# Designing a helical minibinder against an Actinoplanes LTD domain

A loop tyrosine stood out at this site on the LTD domain-containing protein from Actinoplanes: in the starting model, side chains from three helices of an 89-residue minibinder gathered around it. All structures here were computed, and every verdict on binding is a prediction drawn from a modelled interface, with nothing measured.

Target sequence, possibly a single domain of the protein: MGAVQFARIQYNAPGTDSRSNKSINGEYVQITNRSKKTVYLYGWTIRDAAGNTYRILAKYYLYPGRSLIVRTGKGANAGITRYWGKTYHVWGNTADTAYVRTAGNRTIDSCKWTKAGKGYTTC

Starting binder: SFEELMQQLQQMAQDPNLSAMEKFKILAMIYDAYEELVEEDEDDSENEEAISQMQQMLQQVADQLFAQIFASGASDEDFDEALRKLAKQ

This is the structural model for those sequences.
């Protein structure tokens, strides 16, 4: 079990998927520090099975028990929320795997879904 | 401006005389300036395309730089130590 884990992935937000930024930003990943040590996330990545990659370039210290959220679309970083800046949906609605990796590309956690489900998983 | 930052990023990425750590220092400065520009651009979508293009280029340049550093054999621990030293500057 890695120190930083996926707490929730909203891979298919309620409503009809569209190309609008609002629809794209309905997708997100939440990672949580489940360890007792602060983790410095600079350079860490969130990746999908296809190799789409979001690299954290904010100077972000993830304290024990705290979370970071990455939304798929465009937006200004605010609080715990980062924005991937994509113009399309990244996460597969019926199947995908998410990876969180260190700056050196070491996988710390992964989360997989294999059916449409409720549009989200708590991994 | 976003255009000026994009030019600076391209210039830094292509400069053969900069070390990887010098490039990280410049990348950090460009990213900080980018975040300030995005914050100043309230809810106005006038700059939406420029913001998207800049974010995409930041990701591309950063990915290349991280790949270069770790291909040279640095560990995650080596990288964390280097970042700690940069934070003291």
């Amino acid at each position: 079990m890695g120190a930083v884990q996926f707490a929730r992935i909203q891979y298919n937000a309620p409503g009809t998927d569209s190309r609008s930024n609002k629809s794209i930003n309905g997708e997100y990943v939440q990672i949580t520090n489940r360890s007792k040590k602060t983790v410095y996330l600079y350079g860490w990545t969130i990746r999908d099975a296809a190799g789409n990659t979001y690299r954290i370039l904010a100077k972000y210290y993830l304290y024990p028990g705290r979370s970071l959220i990455v939304r798929t679309g465009k937006g200004a970083n605010a609080g715990i929320t980062r924005y991937w800046g994509k113009t399309y949906h990244v996460w597969g609605n019926t199947a995908d795997t998410a990876y969180v990796r260190t700056a050196g590309n070491r996988t710390i956690d992964s989360c997989k879904w294999t059916k449409a489900g409720k549009g989200y998983t708590t991994c | 401006s976003f255009e000026e930052l994009m030019q600076q990023l391209q210039q830094m990425a292509q400069d053969p005389n900069l070390s990887a750590m010098e490039k990280f220092k410049i990348l950090a400065m460009i990213y900080d300036a980018y975040e300030e520009l995005v914050e100043e651009d309230e809810d106005d979508s006038e700059n939406e395309e420029a913001i998207s293009q800049m974010q995409q280029m930041l990701q591309q340049v950063a990915d290349q730089l991280f790949a270069q550093i770790f291909a040279s054999g640095a560990s995650d621990e080596d990288f964390d130590e280097a970042l700690r030293k940069l934070a003291k500057q």

That tyrosine was target Tyr42. From there, binder helix 2 ran past target Leu57 to Ala76 and Asn77, helix 3 crossed the strand carrying target Arg55, and helix 4 met the target loop from Thr102 to Arg106. Each step applied one or more mutations to the best binder so far, called the reference.

## Helices 3 and 4 around target Tyr42

Step 1 combined p.Glu49Ser with p.Phe79Tyr, and the result was expected to be a weaker binder than the starting design. Binder Phe79 had rested against target Tyr42 and Ala103, whereas tyrosine kept only Ala103, perhaps because its hydroxyl suited this nonpolar contact poorly. Binder Asp32 also lost its salt bridge to target Lys59. Position 49 made no lasting contact either way, though its share was not isolated.

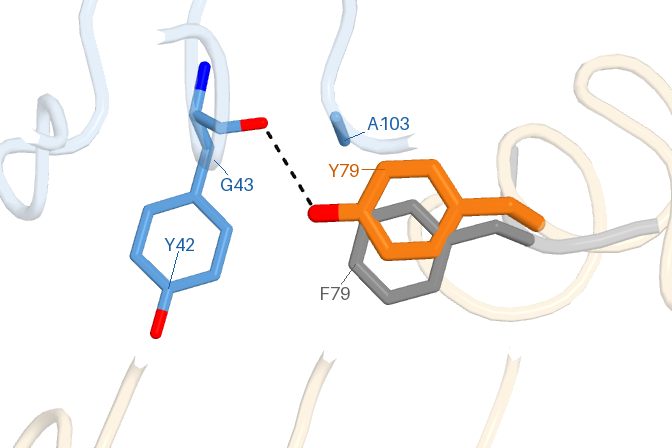
Binder p.Phe79Tyr, with the old side chain in gray, the new one in orange, and target Tyr42, Gly43 and Ala103 in blue. The close-ups each come from a single predicted structure, whose polar contacts are dashed; the text follows the consensus of the predictions, so the two can differ.

In step 2, p.Glu35Met, p.Asp76Phe and p.Phe79Val were expected to give a much weaker binder. Binder Asp76 had hydrogen-bonded to target Thr102 and the Gly104 backbone and paired with Arg106; phenylalanine could only lean on that loop. Met35 likewise replaced a hydrogen bond to target Asn77 with simple contact, and the smaller Val79 no longer reached target Tyr42. The added nonpolar contact probably could not repay these losses.

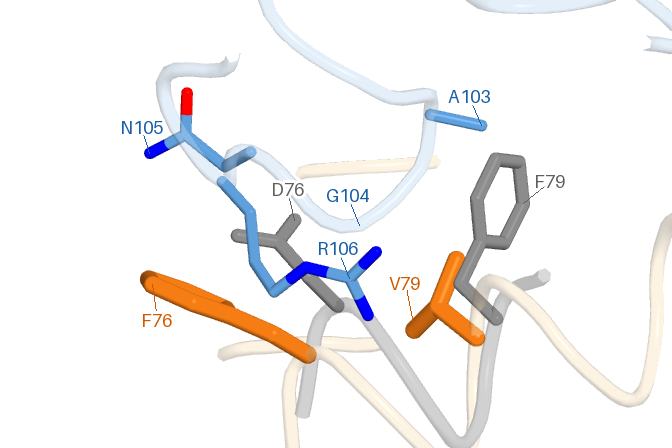
Binder p.Asp76Phe and p.Phe79Val near target Ala103 to Arg106, with the old binder laid onto the new pose.

Step 3, p.Ala62Met alone, was expected to produce a weaker binder. Both side chains touched target Leu57, so the contacts did not explain the result, although methionine may have been too long for the space.

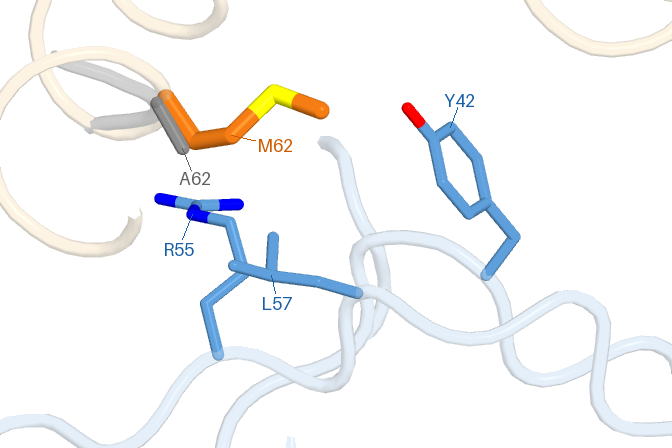
Binder p.Ala62Met among target Tyr42, Arg55 and Leu57.

With p.Tyr34Trp and p.Leu83Met, the step 4 design was expected to be a stronger binder, and it became the reference. The contacts offered no clear reason. Binder position 34 had no persistent partner on the target, Met83 kept target Tyr42 but slipped from Tyr40, and binder Asp32 lost its salt bridge to target Lys59. Both mutations were carried forward, with the credit unassigned.

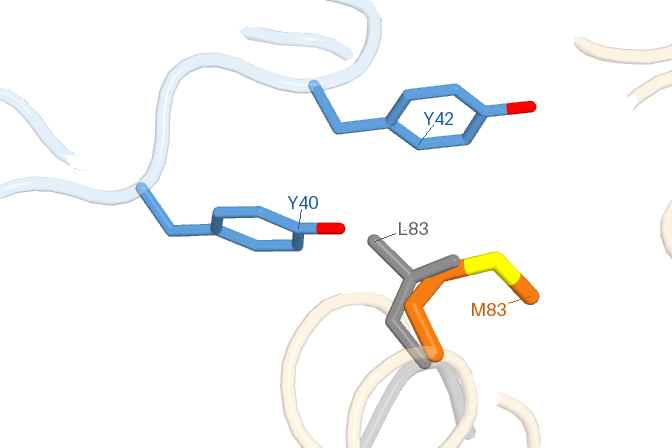
Binder p.Leu83Met beside target Tyr40 and Tyr42.

Step 5 introduced p.Ala62Leu and p.Asp76Lys, and a far weaker binder was expected. The variant could not be placed reliably on the target, so its contacts were unknown. Lysine would put a positive charge where aspartate had paired with target Arg106, and leucine might crowd target Leu57; either could have contributed.

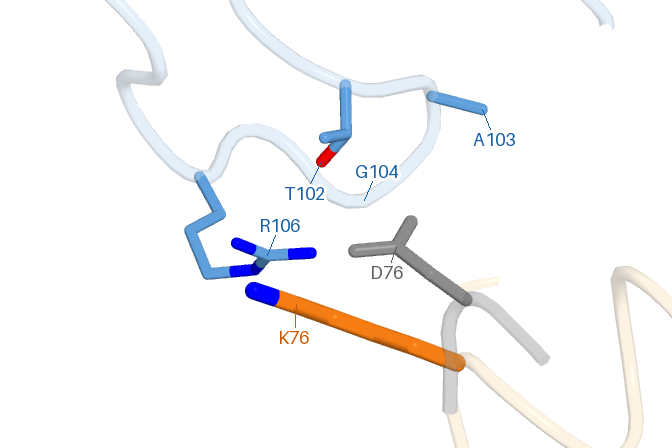
Binder p.Asp76Lys near target Thr102, Gly104 and Arg106, with the variant laid onto the earlier design's pose.

## Helices 2 and 3 across target Arg55, Leu57 and Tyr83

The lone mutation of step 6, p.Asp63Glu, was expected to make a weaker binder. The salt bridge to target Arg55 survived, but binder Phe66 left target Tyr42, Phe70 left target Ala103, and Glu48 parted from target Lys74. Accommodating an extra methylene may have shifted helix 3, at a cost that new contacts along helix 2 did not offset.

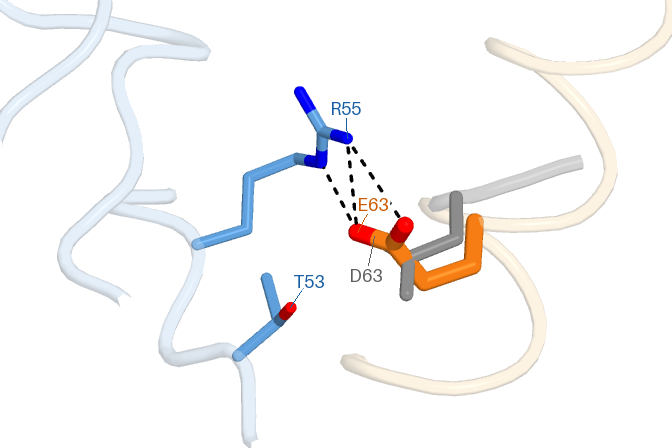
Binder p.Asp63Glu with target Thr53 and Arg55.

Step 7 made p.Tyr31Ala, also expected to yield a weaker binder. Binder Tyr31 had lain against target Leu57 and Ala58 while hydrogen-bonding to Asn77. Alanine retained only Leu57, which suggested that a ring with a polar tip suited this mixed surface better than a methyl group.

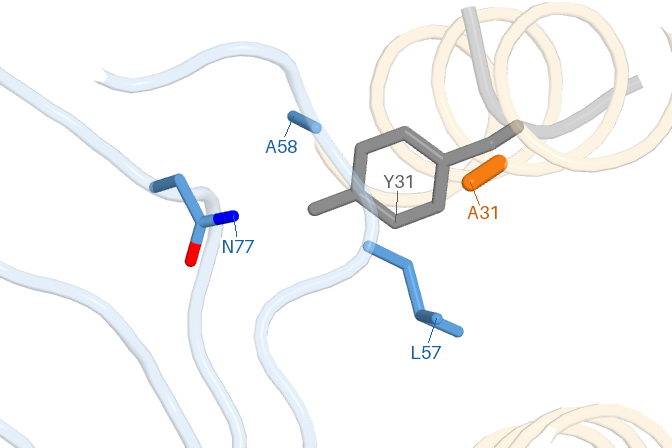
Binder p.Tyr31Ala facing target Leu57, Ala58 and Asn77.

For p.Gln55Glu with p.Phe66Leu, in step 8, the expectation was a much weaker binder. Binder Gln55 had hydrogen-bonded to the backbone of target Tyr83 and Trp84, and glutamate, which lacks the amide donor, made no lasting contact. Binder Phe66 had spanned target Tyr42, Gly43, Arg55 and Ala103, while leucine reached only Arg55. Both losses were plausible causes.

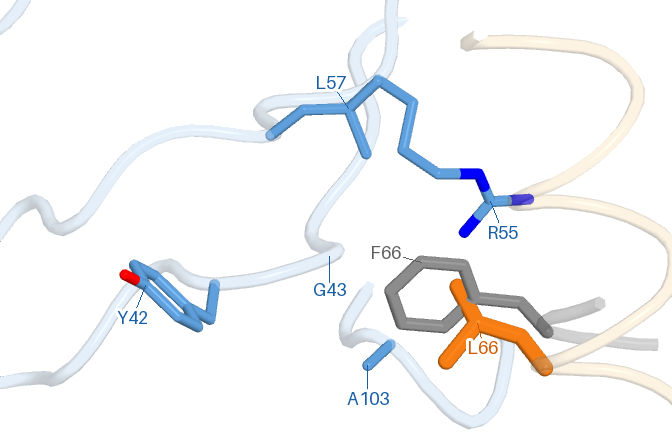
Binder p.Phe66Leu among target Tyr42, Gly43, Arg55 and Ala103.

Step 9 brought together p.Asp32His, p.Glu48Asp and p.Gln55Asn in what was expected to be a far weaker binder. Asp48 and Asn55 preserved the old chemistry with less reach, and only grazed target Lys74 and Tyr83, respectively. His32 found no steady partner. Binder Glu49 took over the salt bridge to target Lys74, but distant contacts loosened, including the hydrogen bond from binder Asp76 to target Thr102.

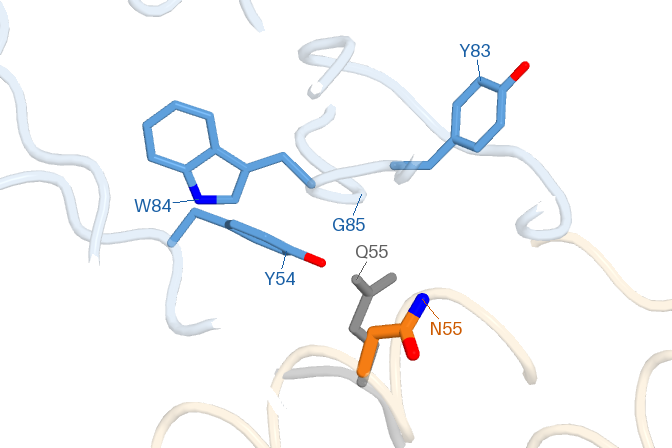
Binder p.Gln55Asn beside target Tyr83, Trp84 and Gly85.

The step 10 variant, carrying p.Tyr31Met, p.Gln55Val and p.Phe66Trp, was expected to be a weaker binder. Met31 kept target Leu57 without Ala58 or Asn77, and the Val55 side chain could not hydrogen-bond to the target backbone. Trp66 covered most of the phenylalanine's patch but missed target Tyr42, so the larger ring brought no wider contact.

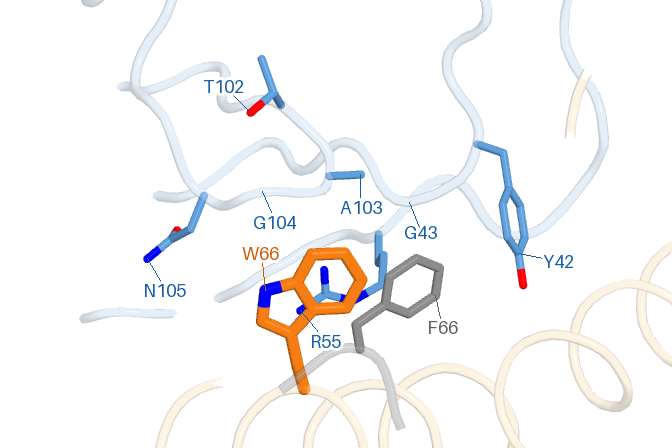
Binder p.Phe66Trp with target Tyr42, Gly43, Arg55 and Ala103.

## The target loop from Leu57 to Tyr61

Step 11 consisted of p.Ala87Asp, and this design was expected to be a stronger binder. Alanine near the end of helix 4 had made no regular contact, whereas aspartate lay against target Lys59 and formed a salt bridge with it. That lysine had lost its pairing with binder Asp32 in step 4, so a new acidic partner was a likely source of the gain. Binder Glu42 also settled against target Ala76. The mutation joined the reference.

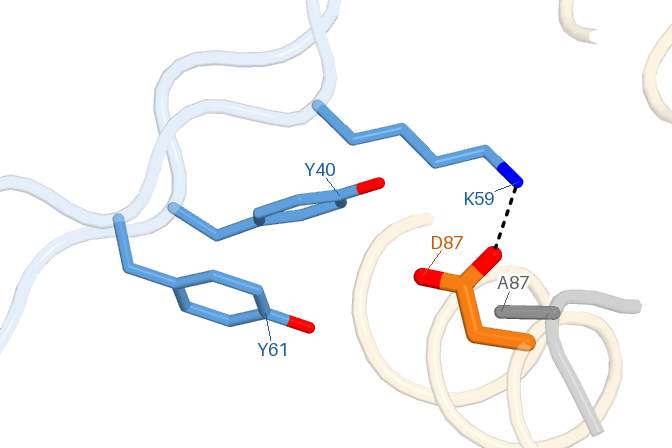
Binder p.Ala87Asp near target Tyr40, Lys59 and Tyr61.

When step 12 applied p.Tyr31Ala to this new reference, a much weaker binder was expected. Alanine gave up target Ala58 and Asn77 and now scarcely reached Leu57. Binder Gln55 also lost its hydrogen bond to the target Trp84 backbone, a wider disturbance that may explain the larger penalty.

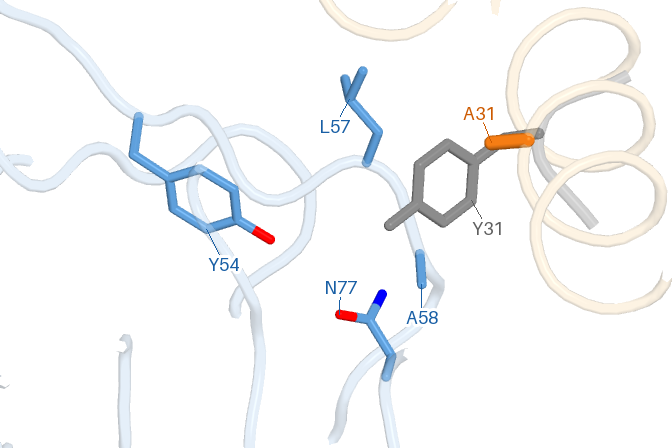
Binder p.Tyr31Ala with target Tyr54, Leu57, Ala58 and Asn77.

Step 13 joined p.Tyr31Ala to p.Arg84Gln and p.Lys88Arg, giving a design expected to be a weaker binder. Ala31 held only target Leu57. Gln84 lay against target Tyr40 and Tyr61, where arginine had merely brushed Tyr61, and binder position 88 stayed out of contact. The glutamine may have softened the loss of the ring, but this step could not establish that.

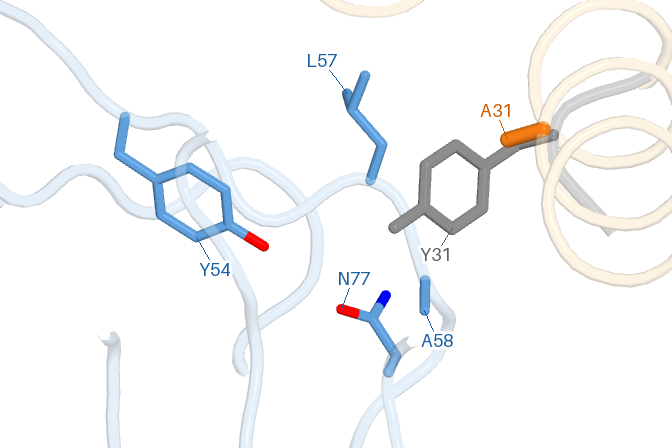
Binder p.Tyr31Ala opposite target Tyr54, Leu57, Ala58 and Asn77.

Step 14 joined p.Ala28Met to p.Asp32Asn and p.Arg84Gln, and here a stronger binder was expected. Met28 reached target Tyr42, which alanine had only skimmed, and Gln84 again met target Tyr40 and Tyr61. Asn32 lightly touched target Lys59, while an apparently intermittent contact between binder Met83 and target Tyr40 dropped away. Methionine and amide side chains can both sit well on aromatic rings, so better coverage of the tyrosines was a reasonable explanation. All three mutations entered the reference, none having been tested alone.

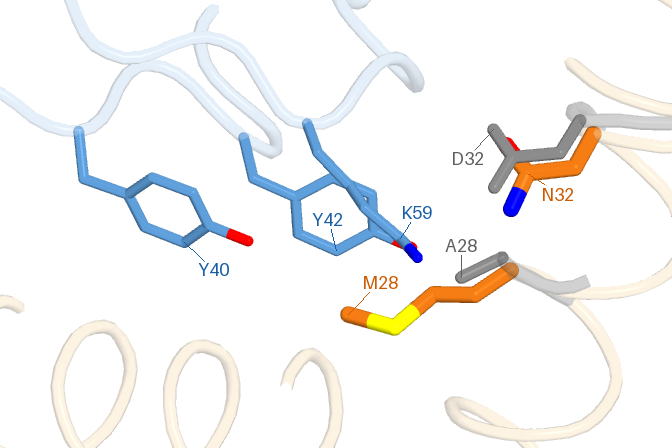
Binder p.Ala28Met and p.Asp32Asn near target Tyr40, Tyr42 and Lys59.

## Helix 2 and the target loop from Lys74 to Asn77

In step 15, the combination of p.Tyr31Ala, p.Ser52Gln and p.Asp63Glu was expected to be a far weaker binder. Gln52 made closer contact with target Lys74 and Glu63 still paired with target Arg55, but Ala31 lost target Ala58 and Asn77. Binder Glu42 and Gln84 also withdrew from target Ala76 and Tyr61, respectively. The mutations at 31 and 63 had each been unfavorable alone, and their costs may have accumulated.

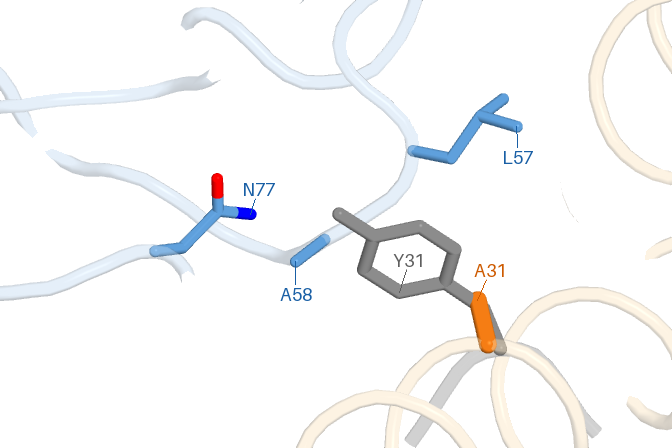
Binder p.Tyr31Ala beside target Leu57, Ala58 and Asn77.

From p.Tyr31Ile, p.Leu58Met and p.Gln84Leu in step 16, a much weaker binder was also expected. Ile31 touched only target Leu57, and target Asn77 lost its hydrogen bonds to both binder position 31 and Glu35. Leu84 hardly met target Tyr40 and Tyr61, and Met58 remained marginal at target Leu57. Hydrophobic character alone seemed unable to replace the original side chains.

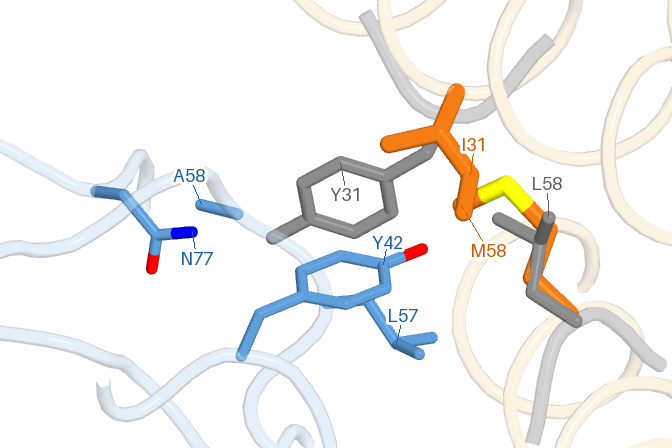
Binder p.Tyr31Ile and p.Leu58Met with target Tyr42, Leu57, Ala58 and Asn77.

Step 17 isolated p.Tyr31Ala on the current reference, and the variant was expected to be a weaker binder. Contact with target Ala58 and Asn77 disappeared as before. Binder Leu58 moved against target Leu57 and binder Ser52 hydrogen-bonded to the target Gly85 backbone, apparently without making up the difference.

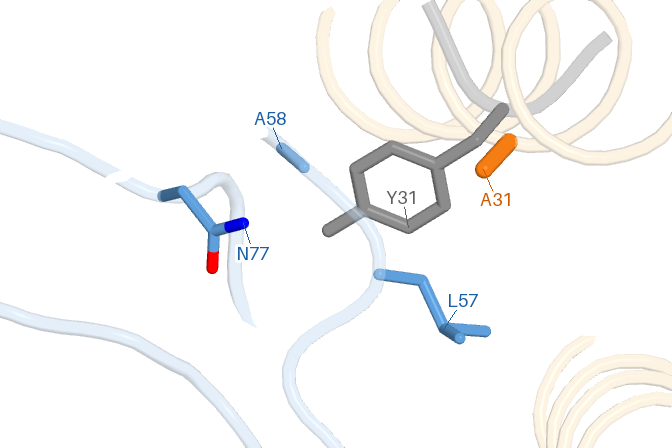
Binder p.Tyr31Ala near target Leu57, Ala58 and Asn77.

Together, p.Val38Ala, p.Leu58Phe and p.Asp80Asn were expected to make the step 18 design a weaker binder. Ala38 nearly lost the nonpolar contact that valine had made with target Ala76, while Phe58 and Asn80 stayed at the fringes of target Leu57 and Tyr40. New contacts appeared around target Lys74 and Asn21, but binder Gln55 released the target Trp84 backbone and Gln84 left target Tyr61.

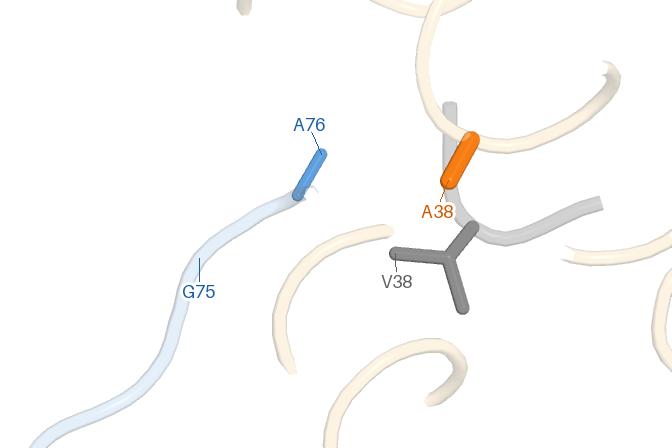
Binder p.Val38Ala beside target Gly75 and Ala76.

Step 19, p.Asp41Glu, was expected to leave binding essentially unchanged. Neither acidic side chain engaged the target consistently, and the reference kept its aspartate.

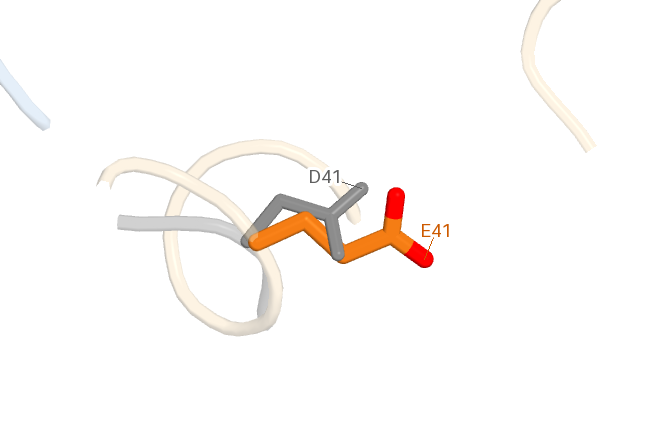
Binder p.Asp41Glu, with no target residue close enough to be drawn.

## The interface as a whole

The best design was the reference established in step 14. It carried p.Ala28Met, p.Asp32Asn, p.Tyr34Trp, p.Leu83Met, p.Arg84Gln and p.Ala87Asp, had a confidently modelled interface, and was expected to be a much stronger binder than the starting design.

Final binder: SFEELMQQLQQMAQDPNLSAMEKFKILMMIYNAWEELVEEDEDDSENEEAISQMQQMLQQVADQLFAQIFASGASDEDFDEAMQKLDKQ

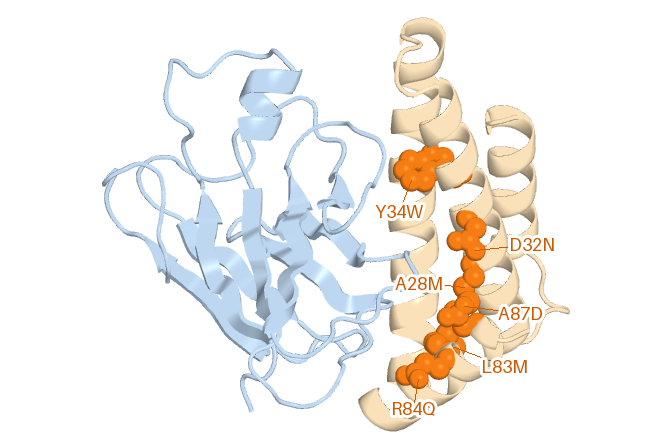
The whole final complex, with the target in pale blue, the binder in pale orange and side chains that differ from the start as orange spheres.

The predictions favored a closely fitted nonpolar center. Binder Phe66, Phe70 and Phe79 covered the patch between target Tyr42 and Gly104, and small Ala62 sat against target Leu57. The best design also placed Met28 and Met83 on target Tyr42 and Gln84 on target Tyr40 and Tyr61, although each arrived with other mutations. Tyrosine at binder position 31 had the most repeated support, offering a ring to target Leu57 and Ala58 and a hydrogen bond to Asn77.

Around that center, the predictions favored polar side chains of matching charge and length. Binder Glu48, Asp63, Asp76 and Asp87 paired with target Lys74, Arg55, Arg106 and Lys59, respectively, and Asp87 was the only gain traced to a single mutation. Binder Gln55 supplied an amide long enough to reach the target backbone, while Glu35 and Val38 met target Asn77 and Ala76.

The clearest changes to avoid were those tested alone: removing the binder's ring at 31, enlarging Ala62 to methionine and lengthening Asp63. Combined mutations also argued, less directly, against replacing binder Gln55, Phe66, Asp76 or Phe79. Overall, the models favored keeping those positions intact and extending the interface at its edge, toward target Tyr40, Lys59 and Tyr61.